Scientist: The target is the SNAB protein from Euteleostomi: MDPAGKEKEALQLLAEADRKVRGSQSFFAGLFGGSSRIEEACDIYARAANMFKMAKNWSEAINCLIRAIEIYTDMGRFTIAAKHHISIAEIYETELVDIDKAIAHYEQAADYYKGEESNSSANKCLLKVATYAAQLEQYQKAIEIYEQVWDS

The starting design is a 67-residue minibinder: MSSSSDSRESERLRRLIRRLLRILEGLLDEFADDGDEEIVELEEEVMDKLRRKLEELEDEDDDDDDD

Computed backbone of the complex, before any changes:
Amino acid sequence: MDPAGKEKEALQLLAEADRKVRGSQSFFAGLFGGSSRIEEACDIYARAANMFKMAKNWSEAINCLIRAIEIYTDMGRFTIAAKHHISIAEIYETELVDIDKAIAHYEQAADYYKGEESNSSANKCLLKVATYAAQLEQYQKAIEIYEQVWDS
Amino acid sequence: MSSSSDSRESERLRRLIRRLLRILEGLLDEFADDGDEEIVELEEEVMDKLRRKLEELEDEDDDDDDD
């Protein structure tokens, strides 16, 4: 069918989310429910990311998730931000095959989970990093990460 | 009794891979007790690849090198 049509719909959702974020920061929005609009914007970013994925526009899907991460970190919602980092890492891992960037996002998710004292979730992310280090024959790096998991 | 730089490097890689396999086996035992099946599958896949690499290095060793 027409992937350009799906991409246009996703771009419209992205623009709507951006406007809701800007509107929630206005003087009157703060008095009349600006935080509710910010939560709506994060939902719209996630929906736009899914539509970009269906159109195989991986770069814009990642862009949407990054914008949601920025908002969630500003709200102190680091567990949700970590889950979005994992979604980005999976796109790099599977679709773009950019393992260096996948590792970076798994590491950021692990850092957020550690900050939330969610060591089990942090260790799952670190195991992904160690897995790729071992597959890249970077055995010393893999050993160091696995030992870090063991210590925690 | 003699040694070469290629034989030393292959032996170092085998030692690193064996150490990595021991670490993974220990971690697998702890995570299997917790019943986390996703971690177990992930580590088993890595261990299979490491065992294949170790077999590759052993085939090179079969040509003429001591343990």

How does it sit?

Colleague: Two binder helices lie against a largely helical site, running from target K124 to W150, so residues numbered below 68 here are the binder's. On the first helix, L13, L16, I17, L20, I23, L24 and L27 cover target Y139, A142, I143, Y146 and W150. The second helix covers L127, K128, T131, Q135 and Y139. Salt bridges join R19 to E147, D36 to K124, and K53 to E137. All structures and binding changes here are computed, and none is confirmed by measurement.

Scientist: Does a candidate with L to K at position 24 and E to G at 43 retain, exceed or fall short of the starting baseline's binding?

Colleague: It is predicted to fall far short, with no reliable pose. Lysine puts a charge where leucine meets Y146, and glycine may weaken the second helix.

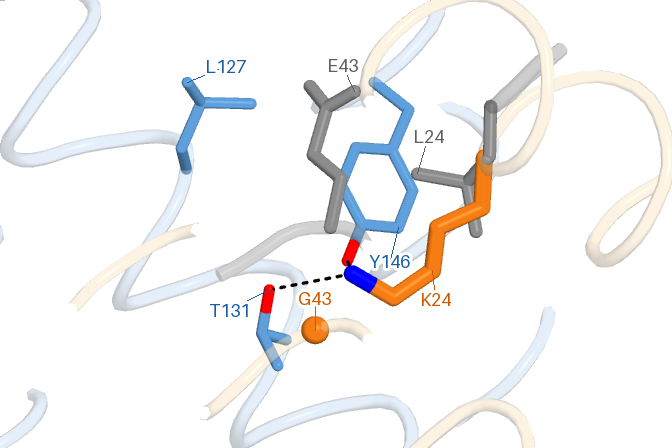
L to K at 24 and E to G at 43 near target L127, T131 and Y146, with old side chains gray, new ones orange and target residues blue. Only one of the repeated predictions is pictured each time, with dashes for its possible hydrogen bonds; the discussion ignores those that don't recur across predictions.

Scientist: Would L to Y at 20 and I to E at 23 make the binder better?

Colleague: Probably not; it looks much worse, and the placement becomes uncertain. Both original residues rest on I143 and Y146, where tyrosine may be too bulky and glutamate costly to bury.

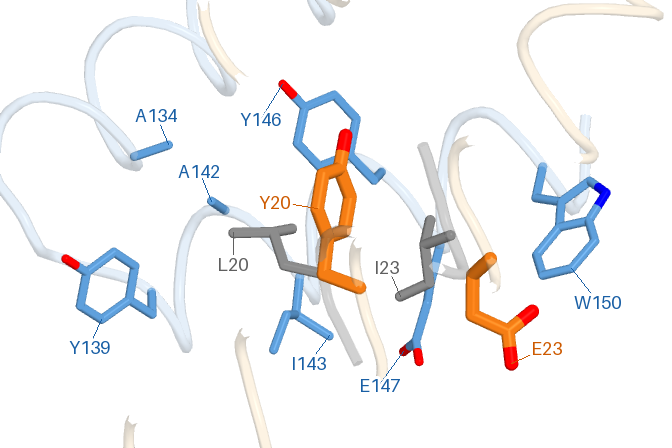
L to Y at 20 and I to E at 23, overlaid on the baseline pose near target I143 and Y146.

Scientist: Which way, if any, would L to D at 27 and V to F at 46 move binding?

Colleague: Sharply downward in the prediction, leaving no trustworthy pose. Aspartate likely suits the rings of Y146 and W150 poorly, and phenylalanine may crowd T131, which valine touches.

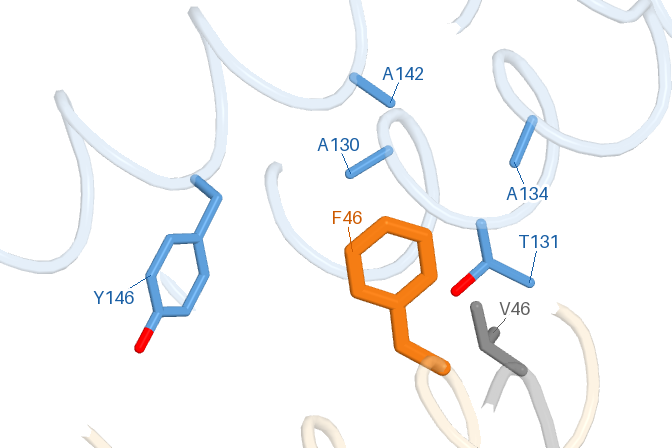
V to F at 46 near target T131 and A134.

Scientist: True or false: L to I at 27 with D to Q at 36 would outperform the baseline.

Colleague: False, a tie is predicted. Isoleucine keeps leucine's contacts with Y146 and W150, while glutamine gives up the K124 salt bridge without an evident net cost.

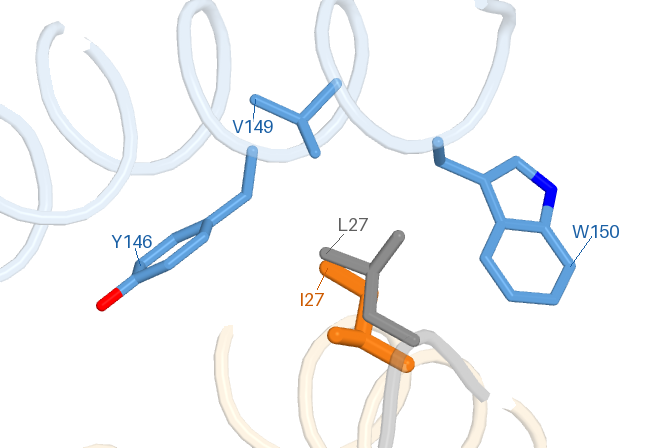
L to I at 27 near target Y146 and W150.

Scientist: How does L to M at both 20 and 27 compare?

Colleague: It should retain the baseline's predicted binding. The flexible methionines keep the old contacts, with M20 adding Y139 and M27 adding V149, but touching more residues brings no clear gain.

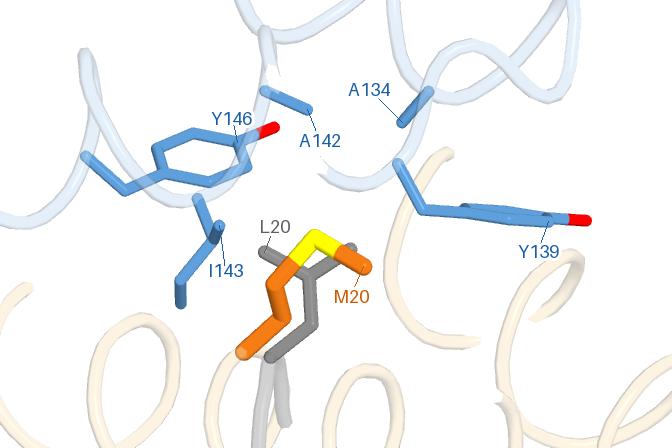
L to M at 20 near target Y139, A142, I143 and Y146.

Scientist: Would I to L at 17 and L to V at 27 help?

Colleague: Probably not; predicted binding looks unchanged. L17 still meets Y139, and the smaller V27 still reaches Y146 and W150. Position 27 seems to accept several aliphatic shapes.

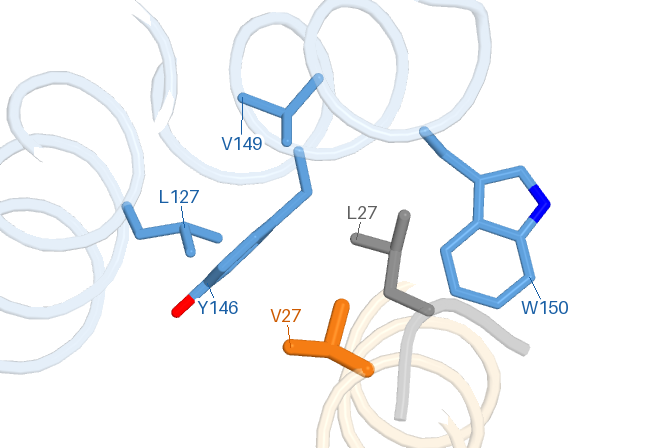
L to V at 27 near target Y146 and W150.

Scientist: Where would I to W at 23 and K to Y at 53 take binding?

Colleague: Downward, by the prediction, and the pose is in doubt. Tryptophan may not fit isoleucine's space beside I143 and Y146, and tyrosine cannot form lysine's salt bridge to E137.

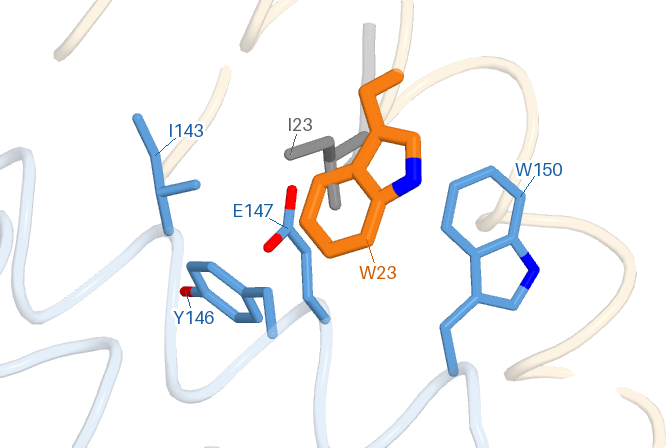
I to W at 23, overlaid on the baseline pose near target I143, Y146 and W150.

Scientist: True or false: L to Q at 16 with I to L at 23 would beat the baseline.

Colleague: True, it is predicted to, and it becomes the baseline. Q16 keeps Y139 and adds I143. L23 keeps I143 and Y146 and also reaches E147 and W150, perhaps because leucine branches farther from the backbone. Either edit could carry the gain.

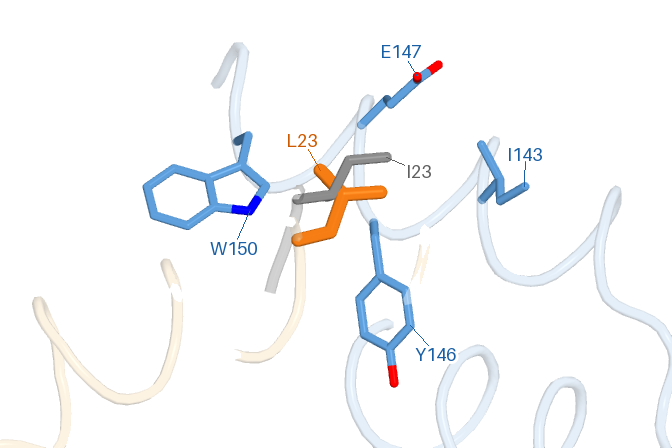
I to L at 23 near target I143, Y146, E147 and W150.

Scientist: How do I to F at 17 and L to F at 24 fare together?

Colleague: Predicted binding falls far short, without a dependable pose. The originals touch Y139 and Y146 respectively, and rigid rings may be too large to replace them.

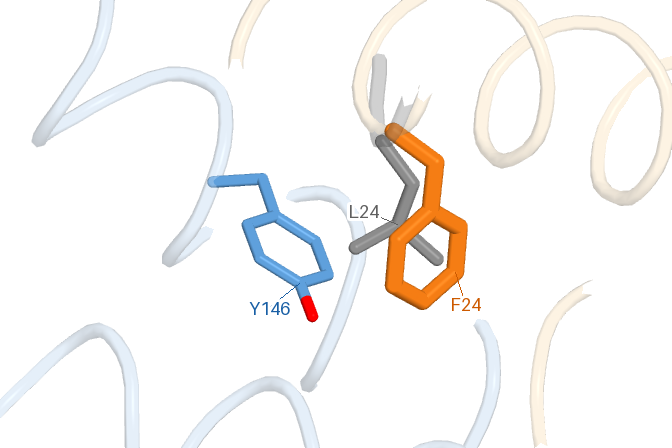
L to F at 24 beside target Y146.

Scientist: Would E to D at 43 and L to R at 50 improve things?

Colleague: Probably not; the prediction is much worse and the placement unclear. Aspartate has less reach toward T131 and favors helices less, while arginine replaces a greasy contact on Y139 with a charge.

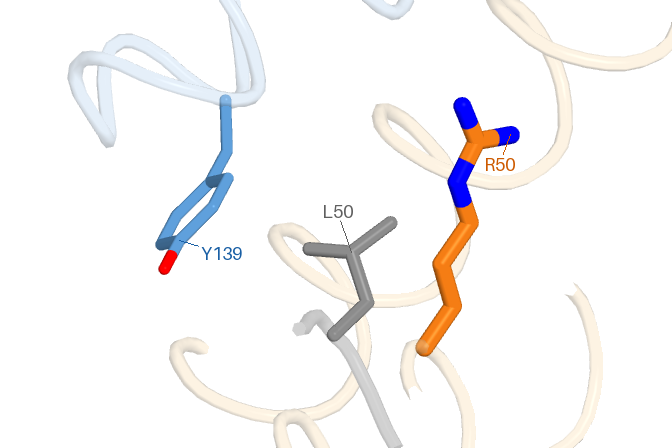
L to R at 50, overlaid on the baseline pose beside target Y139.

Scientist: In what direction would L to E at 20 and L to F at 23 move binding?

Colleague: Steeply downward in the model, with no settled pose. Charge and bulk again land where aliphatic side chains cover I143 and Y146, and either could disrupt the fit.

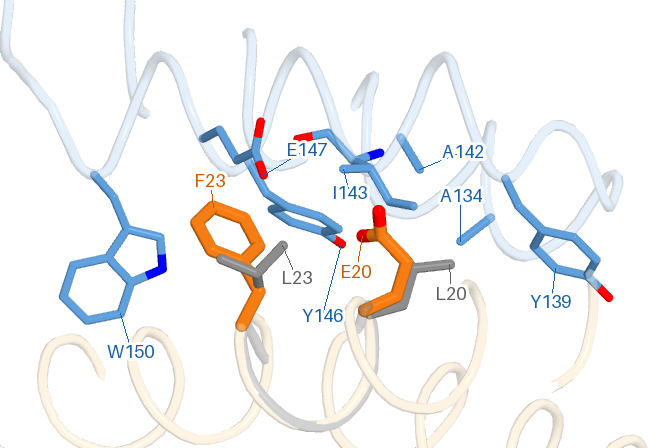
L to E at 20 and L to F at 23, overlaid on the baseline pose near target I143 and Y146.

Scientist: True or false: L to I at both 20 and 27 would outperform the baseline.

Colleague: True in the prediction, and both edits carry forward. I20 keeps leucine's partners and adds A134, while I27 still touches L127, Y146 and W150. A snugger fit is plausible, but neither edit is tested alone.

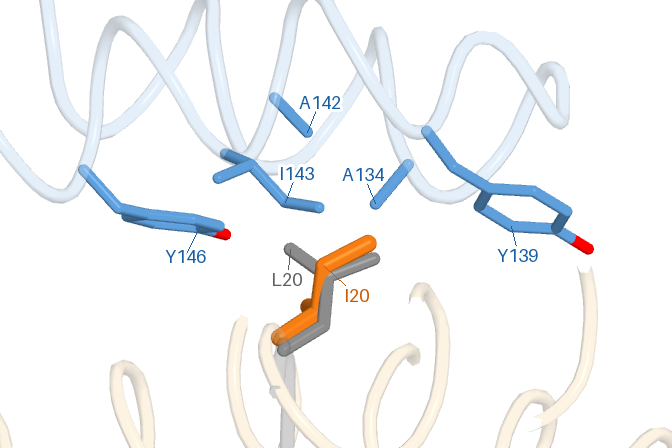
L to I at 20 near target A134, Y139, I143 and Y146.

Scientist: Where does E to N at 30 with L to Y at 42 stand?

Colleague: It exceeds the baseline's predicted binding and replaces it. N30 drops glutamate's contact with W150. Y42 keeps T131, loses Y132 and hydrogen bonds to Q135, which leucine's side chain cannot do. F31 also gains contacts with K124 and L127, so the cause is uncertain.

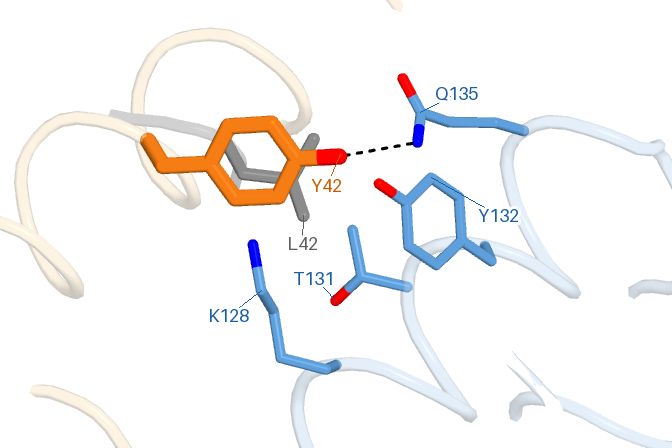
L to Y at 42 near target T131, Y132 and Q135.

Scientist: Would S to E at 5 and V to A at 46 make it better?

Colleague: Probably not; modelled binding looks the same. Position 5 has no lasting target contact either way. Alanine only grazes T131 and Q135, suggesting that valine's fuller contact adds little.

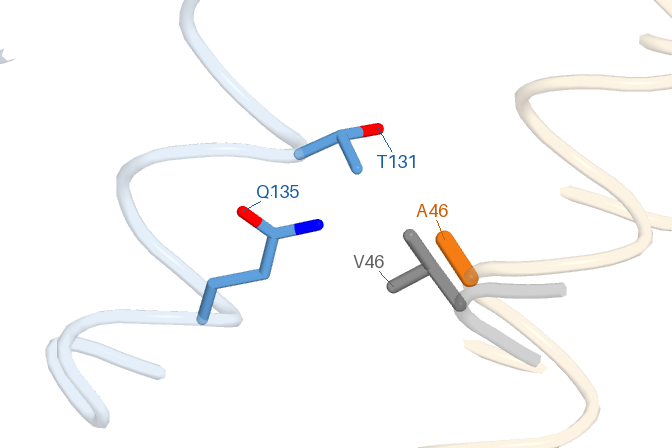
V to A at 46 near target T131 and Q135.

Scientist: Which way would F to R at 31 and Y to H at 42 shift binding?

Colleague: Neither; the prediction stays put. R31, in the loop, keeps L127 but loses K124, and D36's salt bridge goes too. Histidine preserves the Q135 hydrogen bond and adds Y132.

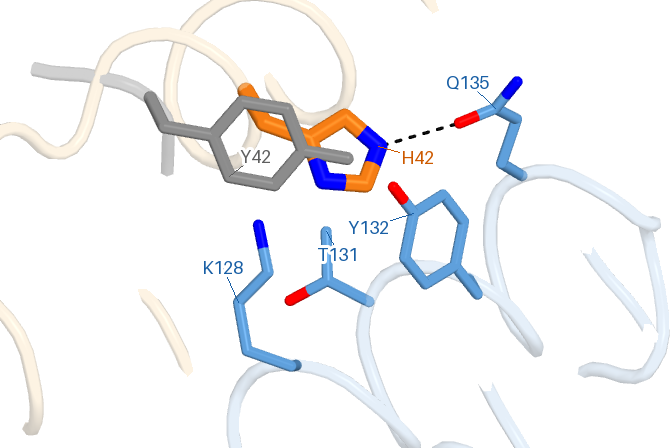
Y to H at 42 near target T131, Y132 and Q135.

Scientist: True or false: L to K at 13 with Y to W at 42 would do better.

Colleague: False, they are expected to tie. K13 only brushes Y139, which leucine rests on. W42 loses the Q135 hydrogen bond but spreads across K128, T131 and Y132, so broader packing may compensate.

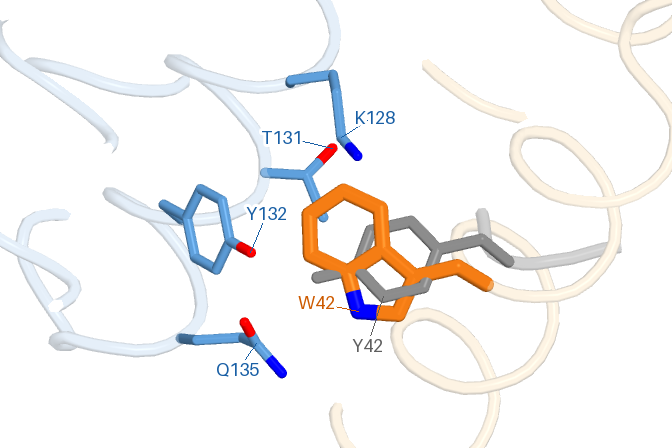
Y to W at 42 near target K128, T131, Y132 and Q135.

Scientist: How does I to L at 20 with D to A at 36 compare?

Colleague: Its predicted binding falls far short. L20 keeps isoleucine's partners and adds A142, alanine loses the K124 salt bridge, and L23 slips off W150. The contacts don't explain so large a drop, since earlier candidates tolerate leucine at 20 or the loss of that bridge.

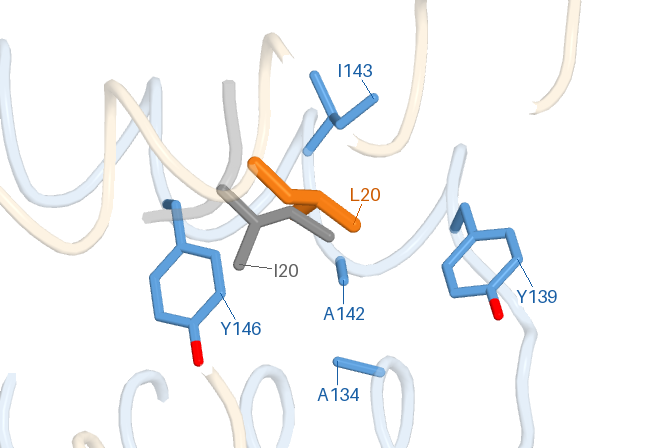
I to L at 20 near target Y139, A142, I143 and Y146.

Scientist: Which design is best overall?

Colleague: The one carrying Q16, I20, L23, I27, N30 and Y42. It has a confidently modelled interface and is predicted to bind far better than the start: MSSSSDSRESERLRRQIRRILRLLEGILDNFADDGDEEIVEYEEEVMDKLRRKLEELEDEDDDDDDD

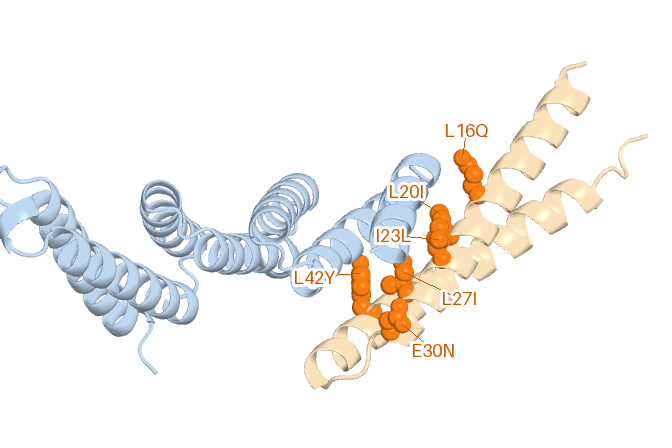
The final complex, with the target pale blue, the binder pale orange and side chains that differ from the start as orange spheres.

Scientist: So what does this target want?

Colleague: The predictions favor medium-sized aliphatic side chains at binder positions 17, 20, 23, 24 and 27, covering target Y139, I143, Y146 and W150. The best combination has isoleucine at 17, 20 and 27 and leucine at 23 and 24. Around that core, Q16 touches Y139 and I143, while R19 and D36 pair with E147 and K124. Position 42 accepts tyrosine, histidine or tryptophan against T131, and 46 can stay small.

The predictions argue against charges or large rings in the core, and against glycine or aspartate at 43, phenylalanine at 46 and arginine at 50. Because every edit comes paired with another, these are patterns rather than verdicts on single residues.